The starting design was a 125-residue nanobody (VHH) modelled against an ArnR1-like winged helix-turn-helix domain-containing protein from Nitrososphaeria. The target sequence may be a single domain of that protein.

Target sequence: MEYTPLDIIAMILETLNFKRGRILLNRFLPPDQLQNYLTVLQENRMLVYEEEKQTYKTTDKGMYFLQIYNQVGDLVAPTGI

Starting nanobody: QVQLVESGGGSVQAGGSLRLSCAASGQILSSYTFGWFRQAPGKEREGVAALHKRFRLTYYADSVKGRFTVSLDNAKNTVYLQMNSLKPEDTALYYCAAGKGLAGLGLEPEDYTYWGQGTQVTVSA

Predicted starting complex, target first:
């Protein structure tokens, strides 16, 4: 399946907030590809790794991206695109 | 608020096919995952198949993989479950469900907010 980098970023940011998120992402993305995106998203302050919980958290910047991404998707979705 | 209405259930002989439909109405967001669940008498409700609207990602329970196909008609906001090579053990009340985000691809009922009333599928030997 072919997804844009923005699609993959949205998948990651939306999913890593759930306890099963990394397992779900690995069903759809190769592990090395996922790791490359996780590194870039942390560098851009869209994700942060919480050492105490050993999990990722989407930052306010990451949540703002998702808001815009979803609004654009919802704007075109009622017409089937 | 989302309303889901299933249709297409019925009786069929083993080896046959049925297609279930789930018409979704209300505020259908592209971030929704749609799921099919089923419950046979005396058993727990189990996940069957799921599809994420925006990304078109799908996931299937092992018991139906290769036989069932979930699909979406975006223009109609209608989700389908094509069920081929049906077995008596597929007999159940089938539910359509919707939940926000990708979490629903794990096929856990707790990740789904909206539920239909169900449509009966009966497969005779």
């Amino acid at each position: 399946m072919e997804y844009t980098p923005l699609d993959i970023i949205a998948m990651i940011l939306e999913t890593l907030n759930f306890k099963r998120g990394r397992i779900l992402l690995n069903r759809f993305l190769p592990p090395d590809q996922l790791q490359n995106y996780l590194t870039v998203l942390q560098e851009n302050r869209m994700l942060v790794y919480e050492e105490e919980k050993q999990t990722y958290k989407t930052t306010d910047k990451g949540m703002y991206f998702l808001q815009i991404y979803n609004q654009v998707g919802d704007l075109v979705a009622p017409t089937g695109i | 608020q989302v309303q889901l209405v299933e249709s297409g259930g019925g009786s069929v002989q083993a080896g046959g096919s049925l297609r279930l439909s789930c018409a979704a109405s209300g505020q259908i967001l592209s971030s929704y995952t749609f799921g099919w669940f089923r419950q046979a008498p005396g058993k727990e409700r189990e996940g069957v198949a799921a599809l994420h609207k925006r990304f078109r990602l799908t996931y299937y329970a092992d018991s139906v993989k290769g036989r069932f196909t979930v699909s979406l008609d975006n223009a109609k906001n209608t989700v389908y479950l094509q069920m081929n090579s049906l077995k008596p053990e597929d007999t159940a009340l089938y539910y359509c469900a919707a939940g926000k985000g990708l979490a629903g691809l794990g096929l856990e009922p707790e990740d789904y907010t909206y539920w239909g009333q169900g449509t009966q599928v009966t497969v005779s030997a």

Residues are numbered sequentially along each chain, not by an antibody scheme. Nothing was measured in the lab: all structures and all effects described here were computed.

The nanobody sat across the target's helices and neighbouring loops. In CDR1, Ser30 hydrogen-bonded to the target's Asp74. In CDR2, Arg54 lay against the target's Tyr69 and Asn70, while Phe55 and Leu57 covered a largely hydrophobic patch around its Tyr3 and Met11, and Tyr59 rested on its Arg27. CDR3 placed Leu102 on the target's Met11 and Leu105 on its Phe28, and Glu110 and Asp111 formed salt bridges with its Arg20. Framework residue Asn74 touched the target's Gly80.

This design was the first baseline. Each variant was built on the baseline, meaning the best design so far, and compared with it.

## Variant 1: L29Y/S31N/A103K

All three original residues made only glancing contact with the target: Leu29 with Asp74, Ser31 with Glu14 and Asn70, and Ala103 with Arg20 and Leu24. Predicted binding was essentially unchanged, and the baseline stayed.

Tyr29 lay against the target's Asp74, Asn31 hydrogen-bonded to Glu14 and met Asn70, and Lys103 rested on Phe18. The binder's Leu102 gained a backbone hydrogen bond to Glu14 and contact with Thr15, and Glu108 replaced Asp111 as a partner for the target's Arg20. These additional contacts brought no net benefit.

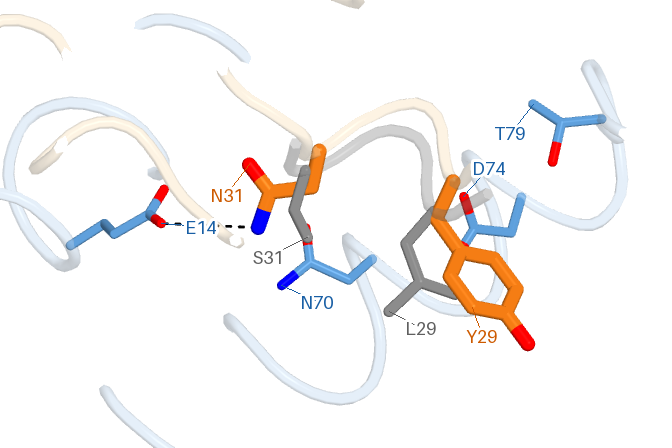
S31N and L29Y with the target's Glu14, Asn70, Asp74 and Thr79, showing old side chains in gray, new ones in orange and target residues in blue. Only one of the repeated predictions is pictured each time, with dashes for its possible hydrogen bonds; the text counts only contacts that most of the models share.

## Variant 2: R54N

Arg54 in CDR2 had packed against the target's Tyr69 and Asn70, hydrogen-bonding to the latter. With asparagine there, the nanobody was a poorer predicted binder, and the mutation was dropped.

No reliable binding pose emerged. Asparagine can hydrogen-bond, but it probably lacked the reach to lie along Tyr69, and it gave up a positive charge near the target's Asp74.

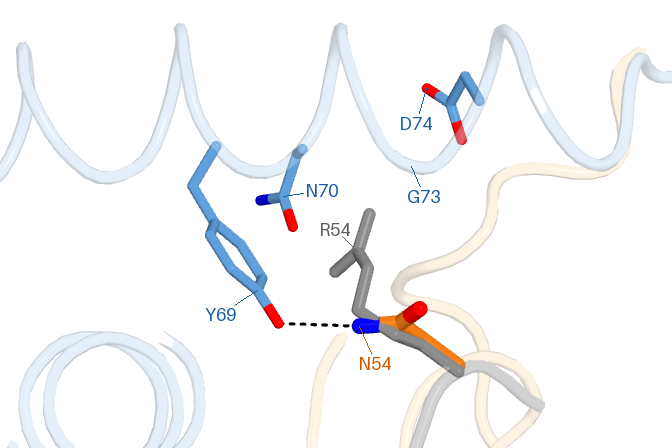
R54N beside the target's Tyr69, Asn70, Gly73 and Asp74.

## Variant 3: F55M

Phe55 had contacted the target's Tyr3, Asp7, Met11 and Tyr69, and its backbone hydrogen-bonded to Tyr3. Predicted binding was weaker with methionine, so the baseline kept its phenylalanine.

The complex could not be modelled with confidence. In this design, a rigid ring may have helped seat CDR2 in a way that a flexible, though still hydrophobic, chain did not.

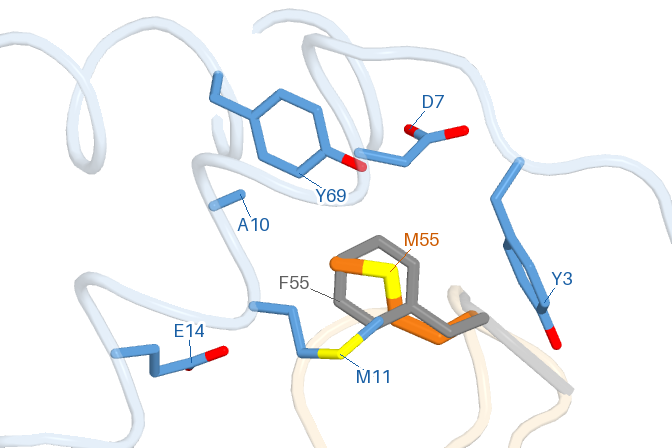
F55M among the target's Tyr3, Asp7, Ala10, Met11, Glu14 and Tyr69.

## Variant 4: L29Y

Leu29 in CDR1, which only grazed the target's Asp74, was now mutated alone. Predicted binding stayed about level, and the baseline was retained.

Tyr29 made fuller contact with Asp74, as in variant 1, but that evidently added little to the starting interface.

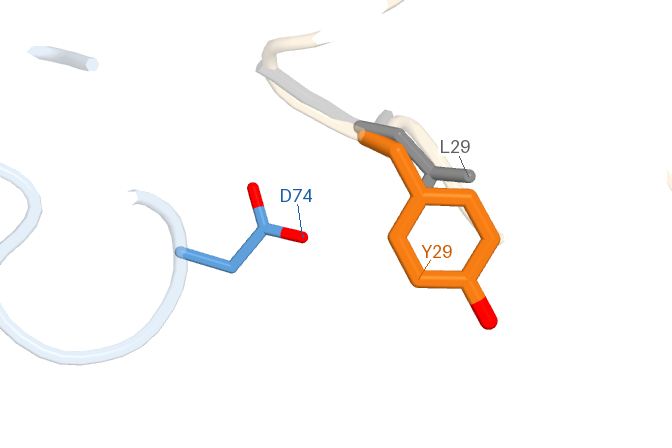
L29Y next to the target's Asp74.

## Variant 5: R54L/T58D/E108D

Arg54 had engaged the target's Tyr69 and Asn70, whereas Thr58 only brushed Phe28 and Glu108 only brushed Arg20. This was a much poorer predicted binder and was discarded.

There was no dependable pose to inspect. Leucine cannot make arginine's side-chain hydrogen bonds, which makes R54L a plausible cause given variant 2, although either new aspartate could have contributed.

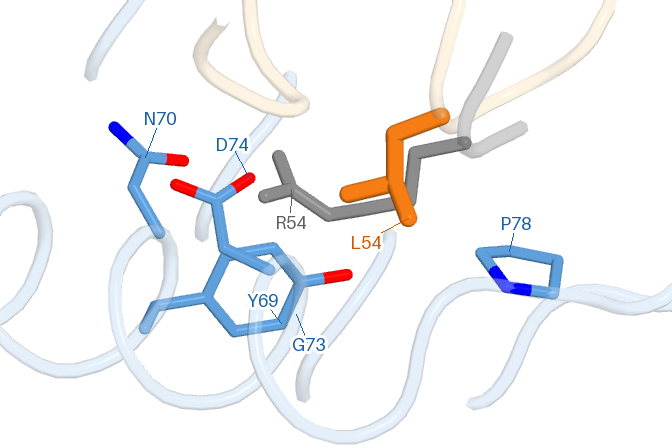
R54L with the target's Tyr69, Asn70, Gly73, Asp74 and Pro78.

## Variant 6: Y59V/A103K/G106L

Tyr59 had rested on the target's Arg27. In CDR3, Ala103 had lightly touched Arg20 and Leu24, and Gly106 had just reached Leu24. Predicted binding was stronger, and all three mutations entered the baseline.

Leu106 packed against the target's Phe18, Arg20 and Leu24, and Lys103 also met Phe18, while Val59 kept only light contact with Arg27 and Phe28. The binder's Leu102 settled against Glu14 and formed a backbone hydrogen bond to it. Against these gains, Asp111 lost its salt bridge and the binder's Lys65 came near the like-charged Arg27.

Covering hydrophobic surface that glycine had left open is a likely explanation, especially as A103K had been part of a neutral variant. However, none of the three mutations was tested alone.

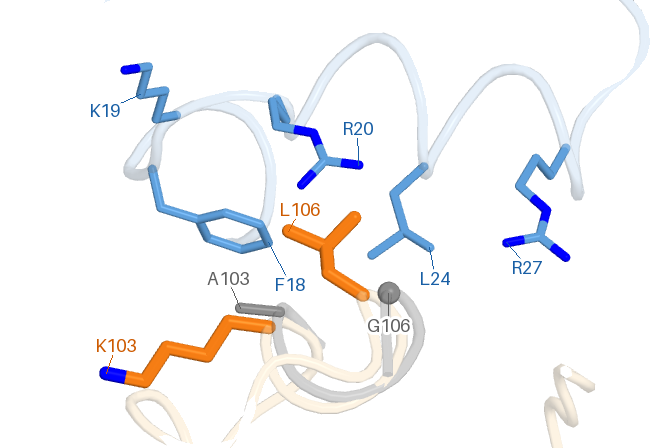
G106L and A103K facing the target's Phe18, Lys19, Arg20, Leu24 and Arg27.

## Variant 7: S30K/V59A/L105F

Ser30 had hydrogen-bonded to the target's Asp74 and to the backbone of Gly73. Val59 lay at the edge of Arg27 and Phe28, and Leu105 sat against Leu24 and Phe28. Predicted binding became much weaker, and the baseline stood.

The nanobody could not be placed reliably. Although lysine complements Asp74 in charge, it may have been too long to replace serine's close hydrogen bonds, and phenylalanine may have crowded position 105. The individual effects could not be separated.

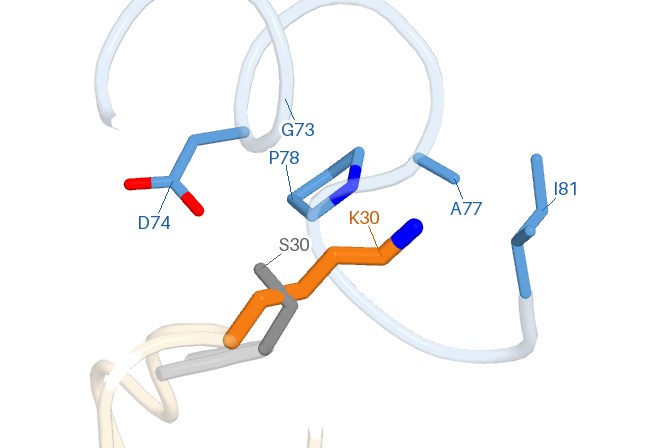
S30K near the target's Gly73, Asp74, Ala77, Pro78 and Ile81.

## Variant 8: R54Y/L102Y

In this baseline, Arg54 formed a salt bridge with the target's Asp74 besides contacting Tyr69 and Asn70. Leu102 lay on Met11 and Glu14, with a backbone hydrogen bond to Glu14. The double mutant was a far poorer predicted binder and was set aside.

Its pose was too uncertain to interpret. Losing the charge at position 54, forcing a bulky ring against the helix at position 102, or both could account for the result.

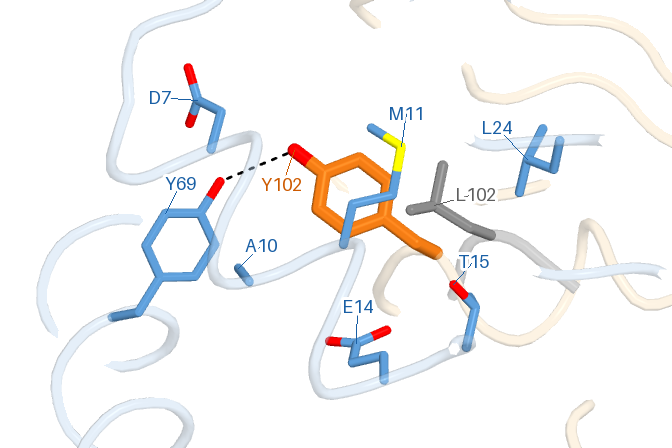
L102Y with the target's Asp7, Ala10, Met11, Glu14, Thr15, Leu24 and Tyr69.

## Variant 9: L105I

Leu105 had bridged the target's Leu24 and Phe28. Exchanging it for its isomer made predicted binding weaker, so leucine stayed.

Ile105 still touched Leu24 but no longer packed against Phe28, and the neighbouring Leu106 lost its own contact with Leu24. Lys65 moved away from the target's Arg27, without rescuing the design. Since the two residues are similarly hydrophobic, shape was the likely cause: isoleucine branches closer to the backbone.

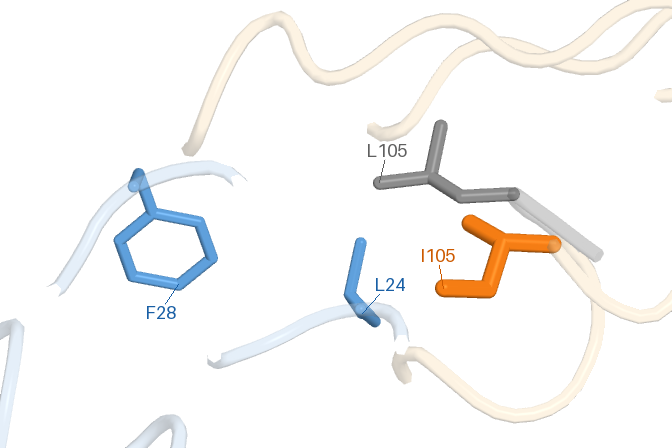
L105I against the target's Leu24 and Phe28.

## Variant 10: L102P/L106G

Leu102 had contacted the target's Met11 and Glu14, and Leu106 had covered Phe18, Arg20 and Leu24. Without these leucines, predicted binding was far weaker, and neither mutation was kept.

No convincing complex was obtained. Proline has no backbone NH to donate and restricts loop shape, while glycine removes the side chain entirely. Together they probably dismantled much of CDR3's contact surface.

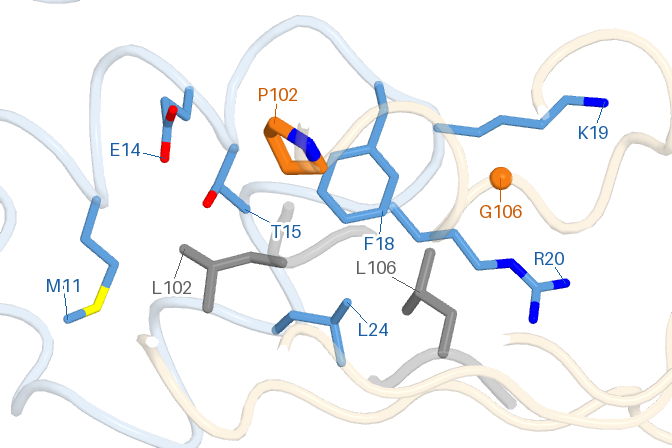
L102P and L106G with the target's Met11, Glu14, Thr15, Phe18, Lys19, Arg20 and Leu24.

## Variant 11: R54E/L57Y/L106I

Arg54 had engaged the target's Tyr69, Asn70 and Asp74, Leu57 had lain on Met11 and Phe28, and Leu106 on Phe18, Arg20 and Leu24. The result was a much poorer predicted binder, leaving the baseline in place.

The binding mode was unresolved. Glutamate would be expected to repel Asp74 where arginine had attracted it, but the reshaped hydrophobic residues may also have fitted badly.

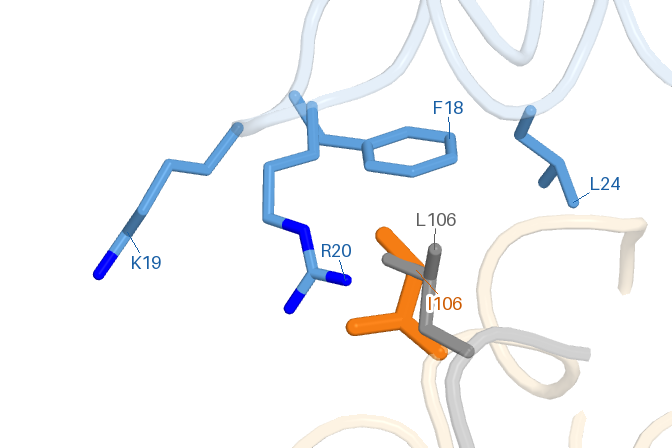
L106I beside the target's Phe18, Lys19, Arg20 and Leu24.

## Variant 12: S31G/L57M/L105T

Ser31 had skimmed the target's Asn70 and Asp74. Leu57 and Leu105 had both contacted Phe28, the former also reaching Met11 and the latter Leu24. Predicted binding was considerably weaker, and the variant was rejected.

Again no trustworthy pose was found. Threonine branches near the backbone like isoleucine and is smaller and more polar, so L105T may have exaggerated the problem of variant 9. The other mutations cannot be ruled out.

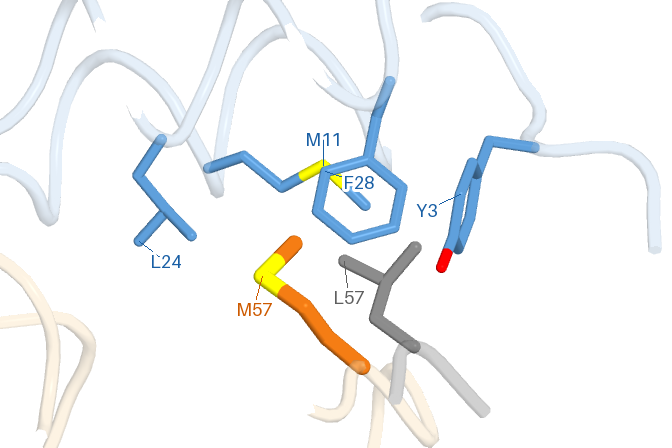
L57M among the target's Tyr3, Met11, Leu24 and Phe28.

## Variant 13: L29Y

This mutation was repeated on the baseline from variant 6, where Leu29 already lay against the target's Asp74. This time it gave a better predicted binder, and Tyr29 was carried forward.

Tyr29 kept the Asp74 contact, and a backbone-to-backbone hydrogen bond appeared between the binder's Gly26 and the target's terminal Ile81. The ring may have helped position CDR1, though the contacts only partly explain the difference from variant 4.

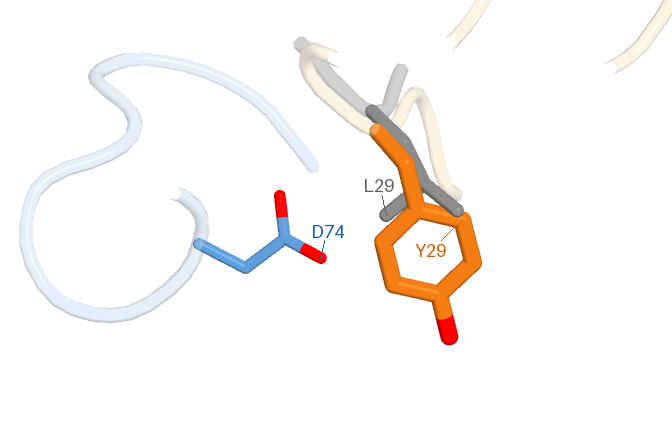
L29Y alongside the target's Asp74.

## Variant 14: S31N/F55M

Ser31 had made marginal contact with the target's Asn70. Phe55 still touched Tyr3, Asp7, Met11 and Tyr69, with its backbone bonded to Tyr3. Together the mutations made predicted binding stronger, and both joined the baseline.

Asn31 packed against the target's Asn70. Met55 preserved the backbone hydrogen bond and lay on Ala10, Met11 and Tyr69. The binder's Ser30 gained packing against Gly73, and Arg54 hydrogen-bonded to the backbone of Tyr69, while the bond from Gly26 to Ile81 disappeared.

A flexible methionine may have let CDR2 settle closer once other contacts held the nanobody in place. The contrast with variant 3 could reflect Asn31, the intervening mutations or both, so neither new residue can be credited alone.

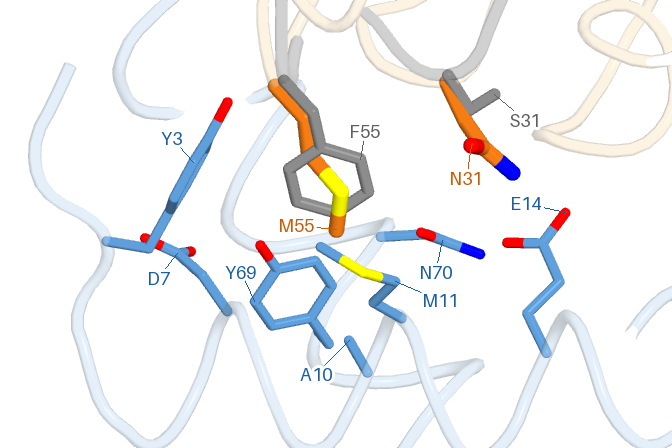
F55M and S31N with the target's Tyr3, Asp7, Ala10, Met11, Glu14, Tyr69 and Asn70.

## Variant 15: R56Y

Arg56 in CDR2 had rested on the target's Met1. The mutation made no appreciable difference to predicted binding, and arginine was retained.

Tyr56 gave up that contact and only grazed the target's Tyr3, suggesting that packing against Met1 contributed little.

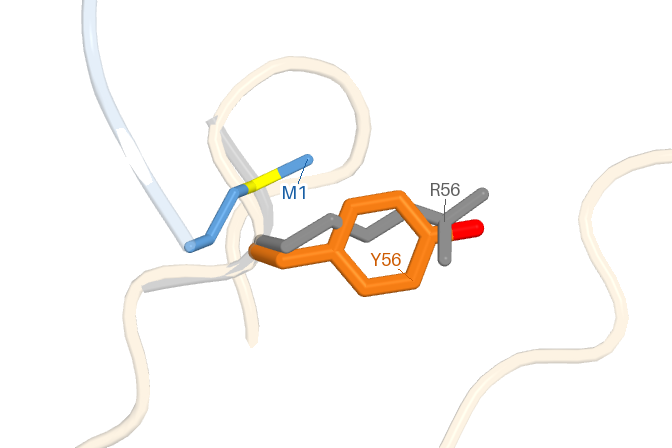
R56Y near the target's Met1.

## Variant 16: L102V

By now Leu102 contacted the target's Met11, Glu14, Thr15 and Phe18, and retained its backbone hydrogen bond to Glu14. Predicted binding was much weaker with valine, which was not adopted.

Val102 kept the hydrogen bond and touched Glu14, Phe18 and Leu24, but lost Met11 and Thr15. In CDR2, Met55 also lost its backbone bond to the target's Tyr3. The shorter side chain probably failed to fill the space along the helix, disturbing the fit beyond CDR3.

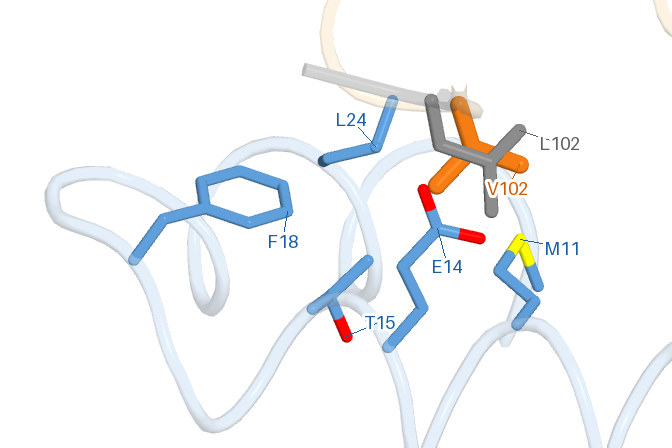
L102V with the target's Met11, Glu14, Thr15, Phe18 and Leu24.

## The final design and what the target favors

The best design was variant 14, carrying L29Y/S31N/F55M/Y59V/A103K/G106L relative to the start. It was a much better predicted binder than the original, although its modelled interface was only moderately confident.

Final sequence: QVQLVESGGGSVQAGGSLRLSCAASGQIYSNYTFGWFRQAPGKEREGVAALHKRMRLTVYADSVKGRFTVSLDNAKNTVYLQMNSLKPEDTALYYCAAGKGLKGLLLEPEDYTYWGQGTQVTVSA

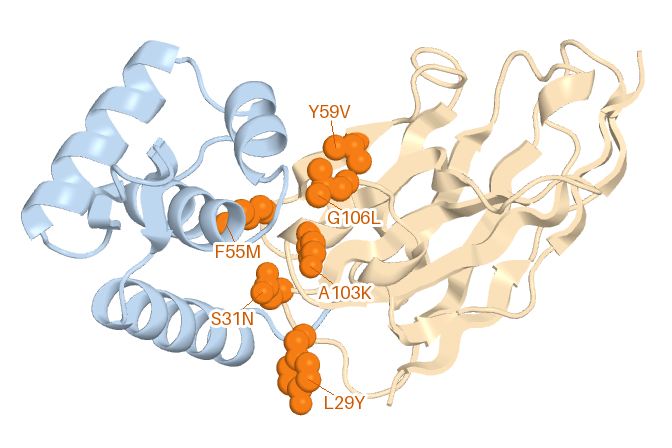
The final complex, with the target in pale blue, the binder in pale orange and side chains that differ from the start as orange spheres.

The predictions favored hydrophobic side chains of the right shape across the target's Met11, Phe18, Leu24 and Phe28. The clearest evidence was for leucine at binder positions 102 and 105, where even valine and isoleucine, respectively, weakened predicted binding. Leu57 and Leu106 completed this surface, with Lys103 on Phe18 and Glu108 pairing with Arg20, though none of these was tested individually.

Around the target's Tyr69, Asn70, Gly73 and Asp74, the predictions favored a long, positively charged hydrogen-bond donor at position 54: every variant lacking that arginine was a poorer predicted binder. The best models also kept the small, polar Ser30 against Asp74 and backbone hydrogen bonds from positions 55 and 102 to the target's Tyr3 and Glu14. Tyr29 and the Asn31/Met55 pair were favored in the later baselines, so their value may not transfer to other backgrounds, while position 56 accepted either arginine or tyrosine.

On these predictions, the changes to avoid are replacing Arg54, shortening or rebranching the CDR3 leucines, and assuming that a chemically similar residue will fit the same space.